The target is a cyclic nucleotide-binding domain-containing protein from Actinomycetota, possibly a single domain of it. Its binding site spans several helices, strands and connecting loops, and the binder is an 81-residue minibinder. All structures and binding effects described here are computed, with nothing measured.

Target sequence: MRIKKEIGHSLVKALGSVPGFSSLDDRDLLQIVGVSMNLHWPTGGVVFTEGATAEGLYIVLSGCVRILVGPRDGETEVASIGPGEFFGELSLLEDRTHSKNARATEDSELMILPKEAFRRLLDADAVLAKHFSEKVEERLHENQARRTAGA

Starting binder: MEFTETSNLPELIELVLERFEEILSQGASEEAIEEFKEFLREQIDAMDEKEEMLKRRGLDVSDVKAFKRILERMLEFLESL

Structure prediction before any mutation:
């Protein structure tokens, strides 16, 4: 039997464990839950594709998502995103369409934090904004290194 | 369909009701009541945003609308104090 009180705390606890979100209090975390959708993808499900509009920040609650580029010799994995991690931030912060594909490699539950809500959160929390800026730089550097490998 | 919604509204409903009952049962301070009213306003705005996101994905919005009405009634009650 599910205990409703404990269910309410599980999403807040999961969000609080996301790097950069640990500084948010329960009220802010509940606001994020309120504006977000929880979606489930089966194994192999396509989360987004190159060229699609960036709609939000994806947070993995369970499962695993591969970030892929290609199709030059088939898709090449550039990242694997697991529980407590996020993805999709590059396109949001650069205000452009997705440059990569994202696909679930197992049954996955994701929370999608809408683009405008994410931007308001970053505008309000400089520590969080710094965290995401650093993560974006790291991932952009890794992507460029992979694209020029073998050139 | 490549995804299904697993809805987070049941969790939100439970948390909001728990907090509301605490406000009612403990003779909460004016500051606690005002803080909860602000939280309710934030959640009402969040339901508007969630409704828009669900609509764009072609998903049902009836539960979000119902929850928003519950939040509005809570806020109206607290404002009448």
């Amino acid at each position: 039997m599910r205990i409703k009180k404990e269910i309410g705390h599980s999403l807040v606890k999961a969000l609080g464990s996301v790097p950069g979100f640990s500084s948010l209090d329960d009220r802010d975390l509940l606001q994020i839950v309120g504006v977000s959708m929880n979606l489930h993808w089966p194994t192999g499900g396509v989360v987004f594709t190159e060229g699609a509009t960036a709609e939000g920040l994806y947070i993995v609650l369970s499962g695993c998502v591969r970030i892929l580029v290609g199709p030059r010799d088939g898709e090449t994995e550039v990242a694997s995103i697991g529980p407590g991690e996020f993805f999709g931030e590059l396109s949001l912060l650069e205000d452009r369409t997705h440059s990569k594909n994202a696909r679930a490699t197992e049954d996955s539950e994701l929370m999608i934090l809408p683009k405008e809500a994410f931007r308001r959160l970053l505008d309000a929390d400089a520590v969080l904004a710094k965290h995401f800026s650093e993560k974006v730089e790291e991932r952009l550097h890794e992507n460029q290194a992979r694209r020029t490998a073998g050139a | 369909m490549e995804f299904t919604e697993t809805s987070n509204l049941p969790e939100l409903i439970e948390l909001v009701l728990e907090r509301f009952e605490e406000i009612l049962s403990q003779g909460a301070s004016e500051e606690a009541i005002e803080e909860f009213k602000e939280f309710l306003r934030e959640q009402i705005d969040a339901m508007d945003e969630k409704e828009e996101m669900l609509k764009r994905r072609g998903l049902d919005v009836s539960d979000v609308k119902a929850f928003k009405r519950i939040l509005e009634r809570m806020l109206e009650f607290l404002e009448s104090l």

The binder's N-terminal loop runs along target N38 to W41, helix 1 lies by target L11 and V33, and helix 2 stretches from target R27 to R120. Substitutions always refer to the binder. Each variant is built on and compared with the working design, the best so far.

What happens with E2N and T6V in the N-terminal loop, L15Y in helix 1 and E49N in helix 2? Predicted affinity is much higher, and this becomes the working design. N2 hydrogen-bonds to the backbone of target V46. V6 keeps the backbone pairing with target N38 and trades a hydrogen bond to target E109 for packing. Y15 still rests on target L30, while N49 gives up the salt bridge to target R120. No substitution can be credited alone.

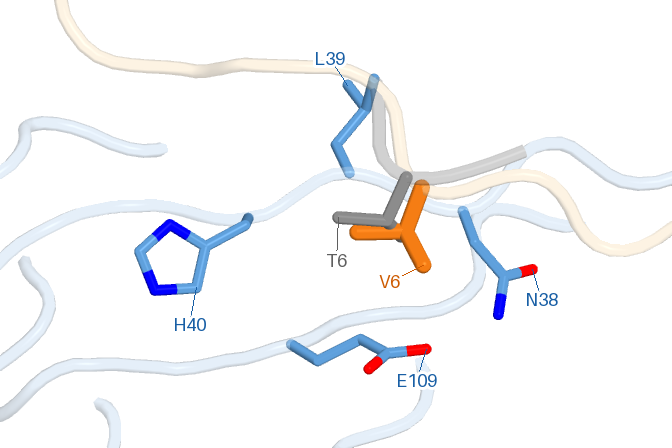
T6V beside target N38, H40 and E109, with the old side chain gray, the new one orange and target residues blue. Only one of the repeated predictions is pictured each time, with dashes for its possible hydrogen bonds; only those that persist from model to model count as bonds in the text.

How do N2Q, E11S, Y15V and F67M fare? The variant is predicted to bind much worse. Q2 loses the bond to target V46. In helix 1, short S11 reaches target H9 but loses glutamate's hydrogen bonds to target S10, L11 and V12, a plausible cost. V15 still meets target L30, and position 67 stays off the interface.

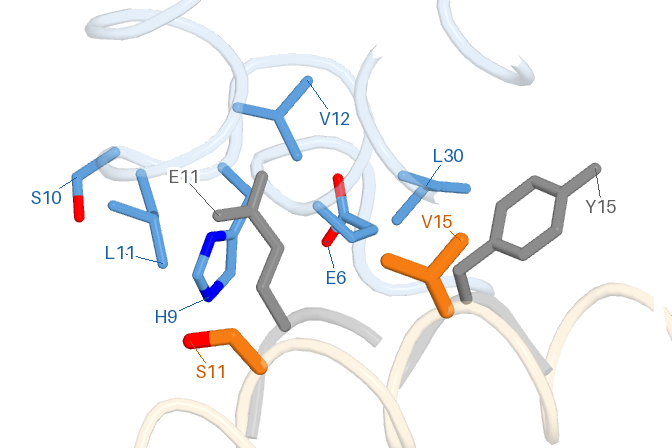
E11S and Y15V with target H9 to V12 and L30.

What comes of N2M, F3Y, N8Q and K50Q? Predicted affinity falls sharply, and no reliable binding arrangement emerges. Binder N8 and K50 both hydrogen-bond to the target backbone around V33 to S36, so changing their reach may disrupt that anchoring.

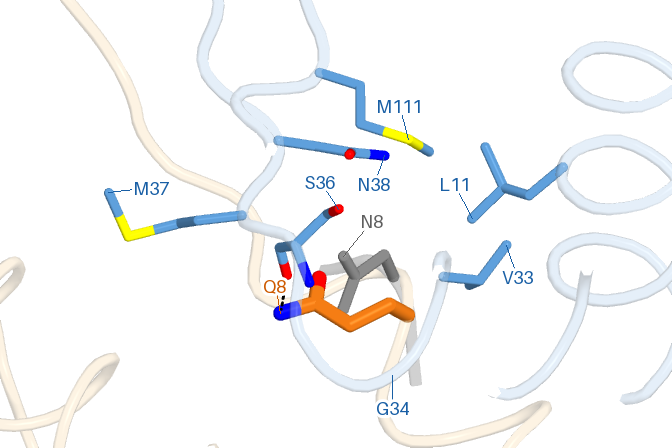
N8Q with target V33, S36 and N38.

How does the binder respond to N2Y, N8S, P10K and R57Y? It is predicted to bind far worse. Y2 pairs with the backbone of target H40, Y57 keeps the packing on target M37 and L39 without the salt bridge to E55, and K10 makes no lasting contact. S8 seems too short for asparagine's hydrogen bonds to target V33, S36 and N38.

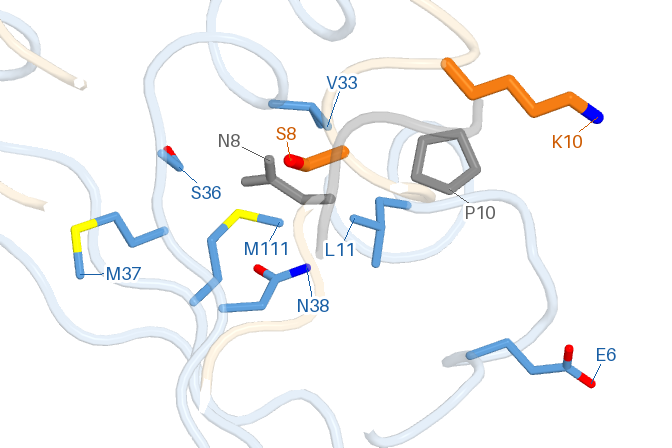
N8S and P10K with target E6, V33, S36 and N38.

And V6L, E11K, E42D and L54Q? Predicted affinity is much lower, with no dependable model of the complex. K11 reverses a charge that faces target backbone, and D42 shortens the partner of target R27. L6 adds bulk by target N38, and Q54 brings polarity to target M37. Any could contribute.

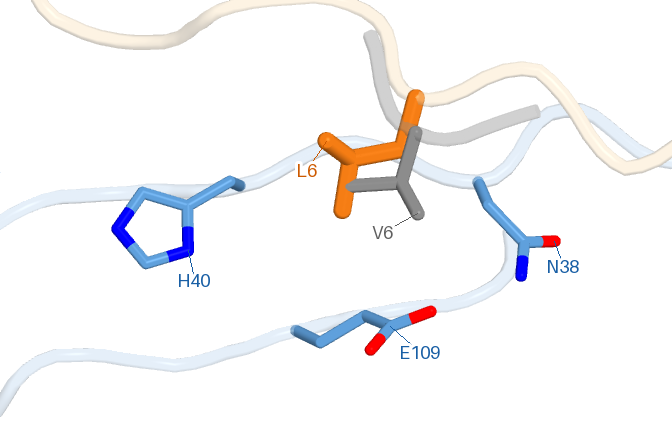
V6L with target N38, H40 and E109.

What follows from E5Q in the loop and R57W in helix 2? The pair is predicted to bind better and joins the working design. Q5, like the glutamate, only grazes the target. W57 packs on target M37, L39 and E55, while binder R56 takes over the salt bridge to E55. The broad ring plausibly suits this largely nonpolar patch.

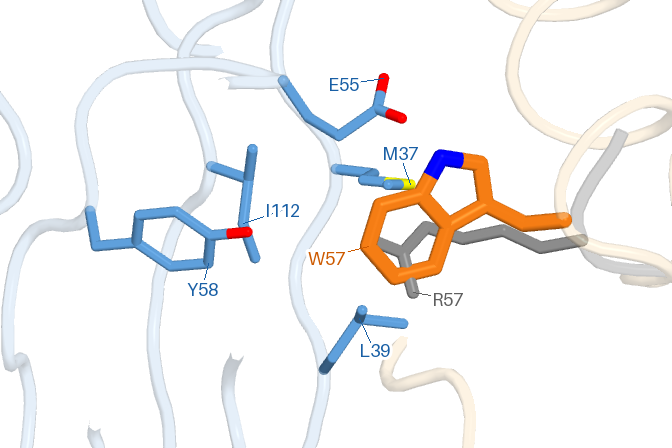
R57W with target M37, L39 and E55.

Where do L12I, Y15L, E35L and F39V leave the design? Predicted affinity is lower. I12 adds contact with target V33, V39 still meets target R27, and L35 remains marginal. However, L15 loses tyrosine's packing on target L30, and binder E11 lets go of target S10, which may loosen helix 1.

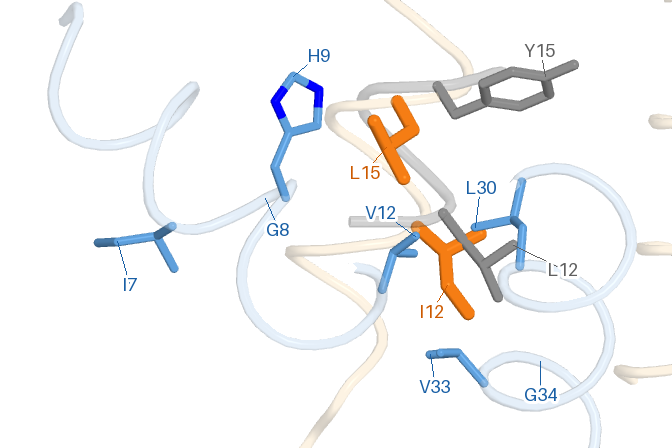
L12I and Y15L with target V12, L30 and V33.

What do Q43F and M47A in helix 2 do? The variant is predicted to bind much worse, and its placement is uncertain. Alanine probably cannot replace methionine's packing on target G34, and phenylalanine may crowd target L30 and Q31, which glutamine only brushes.

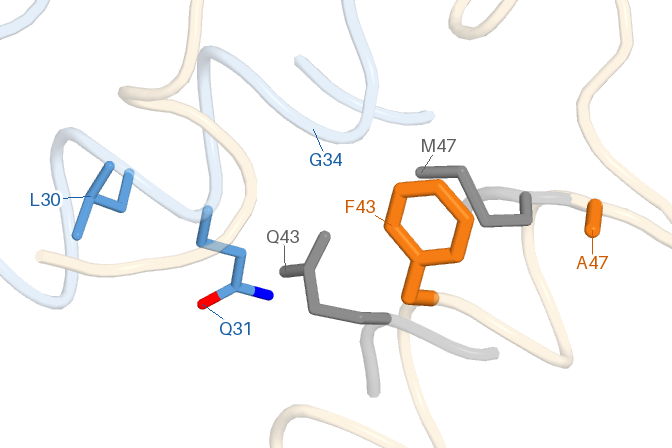
Q43F and M47A, laid onto the earlier design's pose, with target L30, Q31 and G34.

How about N2Q and V6A in the loop? Predicted affinity drops. Q2 only skims target P42, where N2 now packs. A6 preserves the backbone pairing with target N38 but leaves target L39 and H40, so reduced packing may explain the decline.

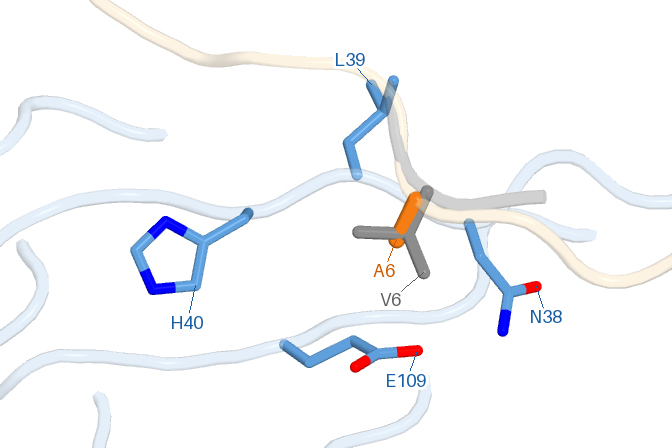
V6A with target N38, L39, H40 and E109.

What is the effect of F3L, E14K, R19M and E42D? The variant is predicted to bind far worse. L3 still touches target L39 and W41, and positions 14 and 19 have no stable target contact. D42 loses the salt bridge to target R27, probably because aspartate is one carbon shorter.

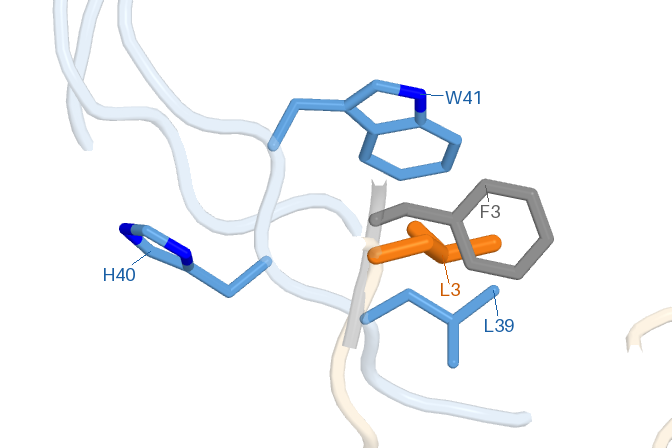
F3L with target L39, H40 and W41.

How do E11F in helix 1 and L54H in helix 2 compare? Predicted affinity is lower. H54 keeps contact with target M37. F11 packs widely, including on target V12, L30 and V33, but cannot form glutamate's hydrogen bonds to target S10 and L11. The extra packing apparently does not compensate.

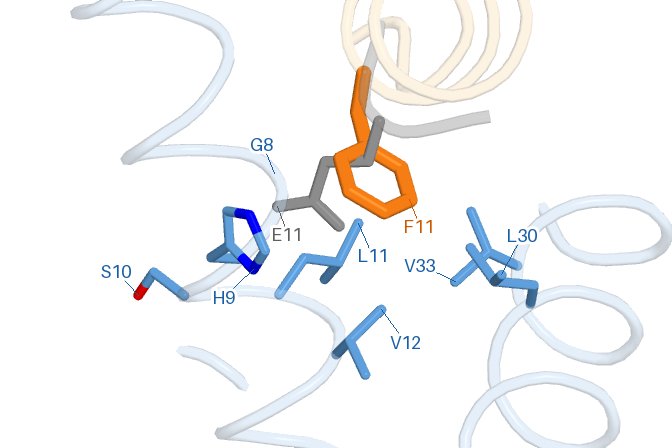
E11F with target S10, L11, V12, L30 and V33.

What results from F3Y, E14G, N49E and L54H? This variant is predicted to bind better, and all four are carried forward. E49 restores the salt bridge to target R120 and packs on target V35, a plausible source of the gain. Y3 keeps a ring on target L39 and W41, G14 makes no lasting contact, and H54 only brushes target M37.

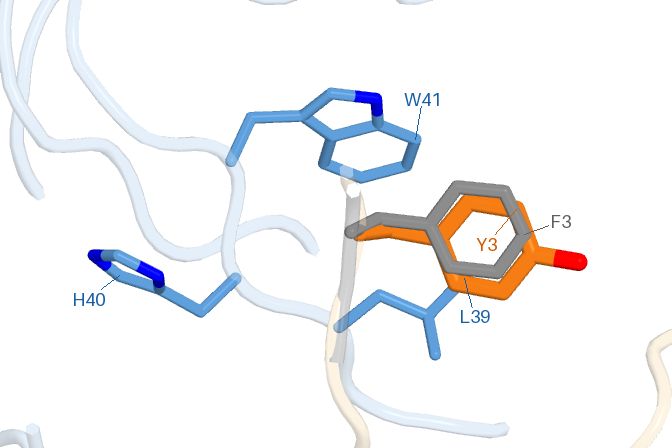
F3Y with target L39, H40 and W41.

What about N8A, L12Y, Q43H and H54F? Predicted affinity is far lower. Y12 retains leucine's partners, and F54 packs on target M37. But A8 loses asparagine's whole hydrogen-bond network, and H43 drops the bonds that Q43 now makes to target L30 and Q31. Packing seems a poor replacement for them.

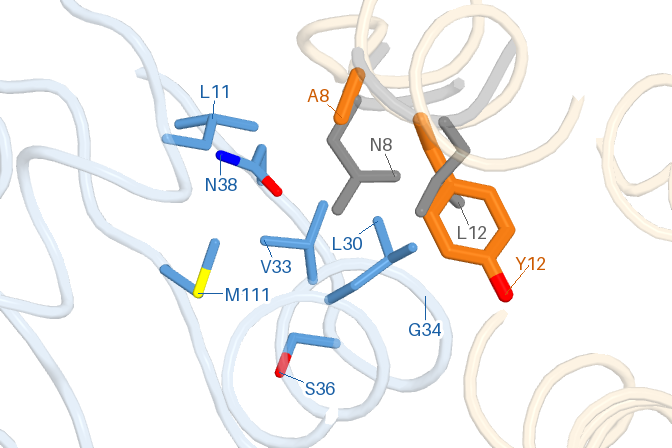
N8A and L12Y with target L30, V33, S36 and N38.

How do F39I, Q43L, M53N and R69K turn out? Predicted affinity is about the same, and the working design stays. I39 keeps target R27 but leaves L30, where L43 now packs in place of hydrogen bonding. N53 still meets target M37 and P114, and K69 is off the interface. These positions seem to allow some latitude.

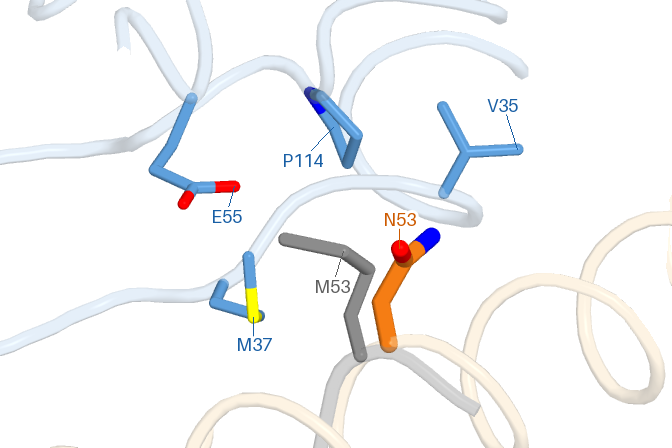
M53N with target M37 and P114.

What happens with E11Q, Y15F, K50S and L59Y? The binder is predicted to bind much worse. Neutral Q11 loses the backbone bonds to target H9 through V12, and S50 reaches the backbone of target G34 and V35 but no longer V33 or S36. F15 adds contact with target D26, and Y59 bonds to target E55, yet the binder shifts and its N8 releases target N38.

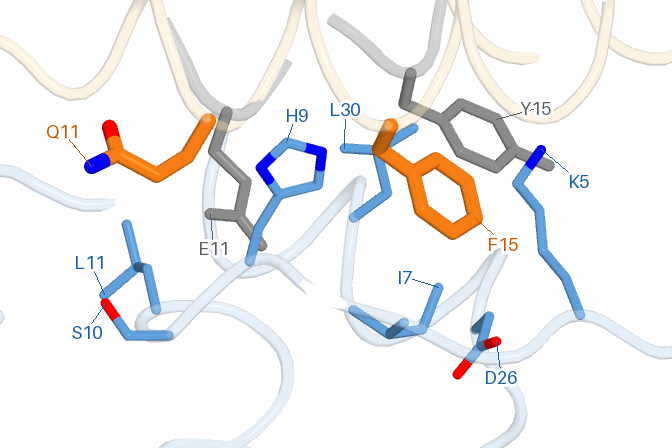
E11Q and Y15F with target H9, S10, L11, D26 and L30.

And Y3M, L12Y, M53Y and H54L? Predicted affinity is much lower. M3 keeps target L39 and W41, L54 packs on target M37, and Y53 gains target I112 and a bond to the E55 backbone. Y12 loses target V33, and binder E11 and Q43 each lose a backbone bond. The contacts do not clearly explain so large a fall.

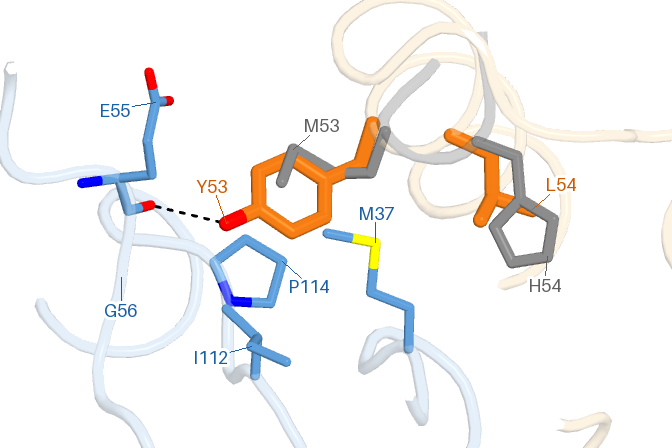
M53Y and H54L with target M37, E55, I112 and P114.

What do L12F, F39W, E42S and W57L bring? The variant is predicted to bind far worse. W39 keeps its partners, but F12 leaves target V33 and S42 cannot form the salt bridge to target R27. L57 covers only target M37, giving up tryptophan's contacts with L39, W41 and E55. These losses probably add up.

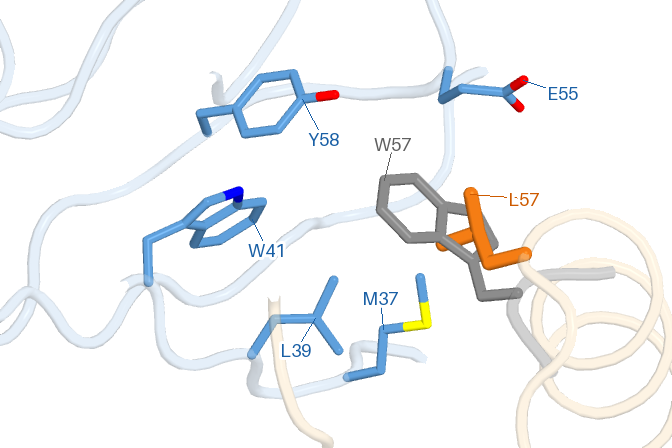
W57L with target M37, L39, W41 and E55.

How do Y3R, L12F, Y15R and E49N fare? Predicted affinity is much lower. R3 loses target L39, R15 sets a charge beside nonpolar target V12 and L30, and N49 forfeits the salt bridge to target R120. F12 keeps its contacts, though its bulk may unsettle nearby backbone bonds.

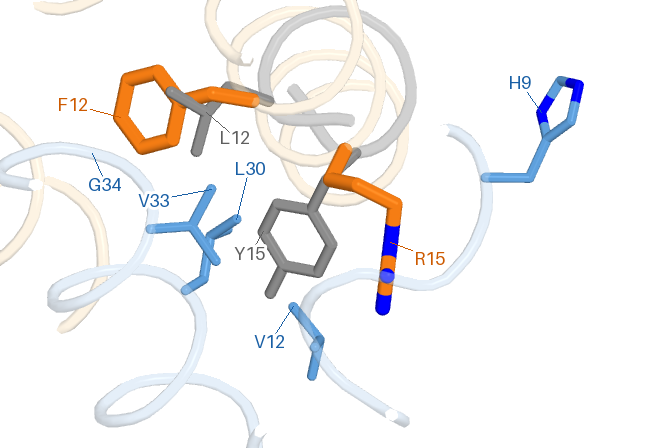
L12F and Y15R with target V12, L30, V33 and G34.

The best design overall carries E2N, F3Y, E5Q, T6V, E14G, L15Y, L54H and R57W, with E49 restored. It is predicted to bind much better than the starting binder.

Final binder: MNYTQVSNLPELIGYVLERFEEILSQGASEEAIEEFKEFLREQIDAMDEKEEMHKRWGLDVSDVKAFKRILERMLEFLESL

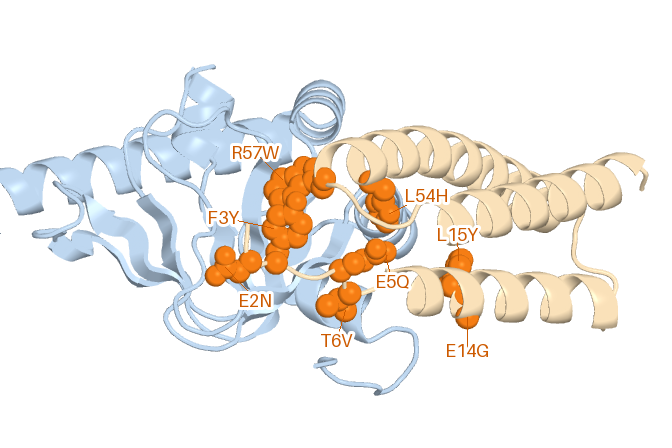
The final complex, with the target pale blue, the binder pale orange and side chains that differ from the start as orange spheres.

The predictions favor a binder that combines backbone recognition with nonpolar cover, although every variant changes several positions, so individual preferences are inferences. Binder T4 and V6 pair with the backbone of target H40 and N38. Binder N8 supplies a short amide for target V33, S36 and N38, E11 a carboxylate for the backbone of target H9 to V12, and K50 a long amine for the backbone of target V33, G34 and S36. Glutamates at binder 42 and 49 reach target R27 and R120.

For packing, the predictions favor aromatic rings at binder 3 and 57 over target L39 and W41, tyrosine at 15 on target L30, leucine at 12 and methionine at 47 by target G34, and valine at 6. They argue against replacing N8, E11 or K50, shortening E42, shrinking W57, or putting an aromatic ring at position 12.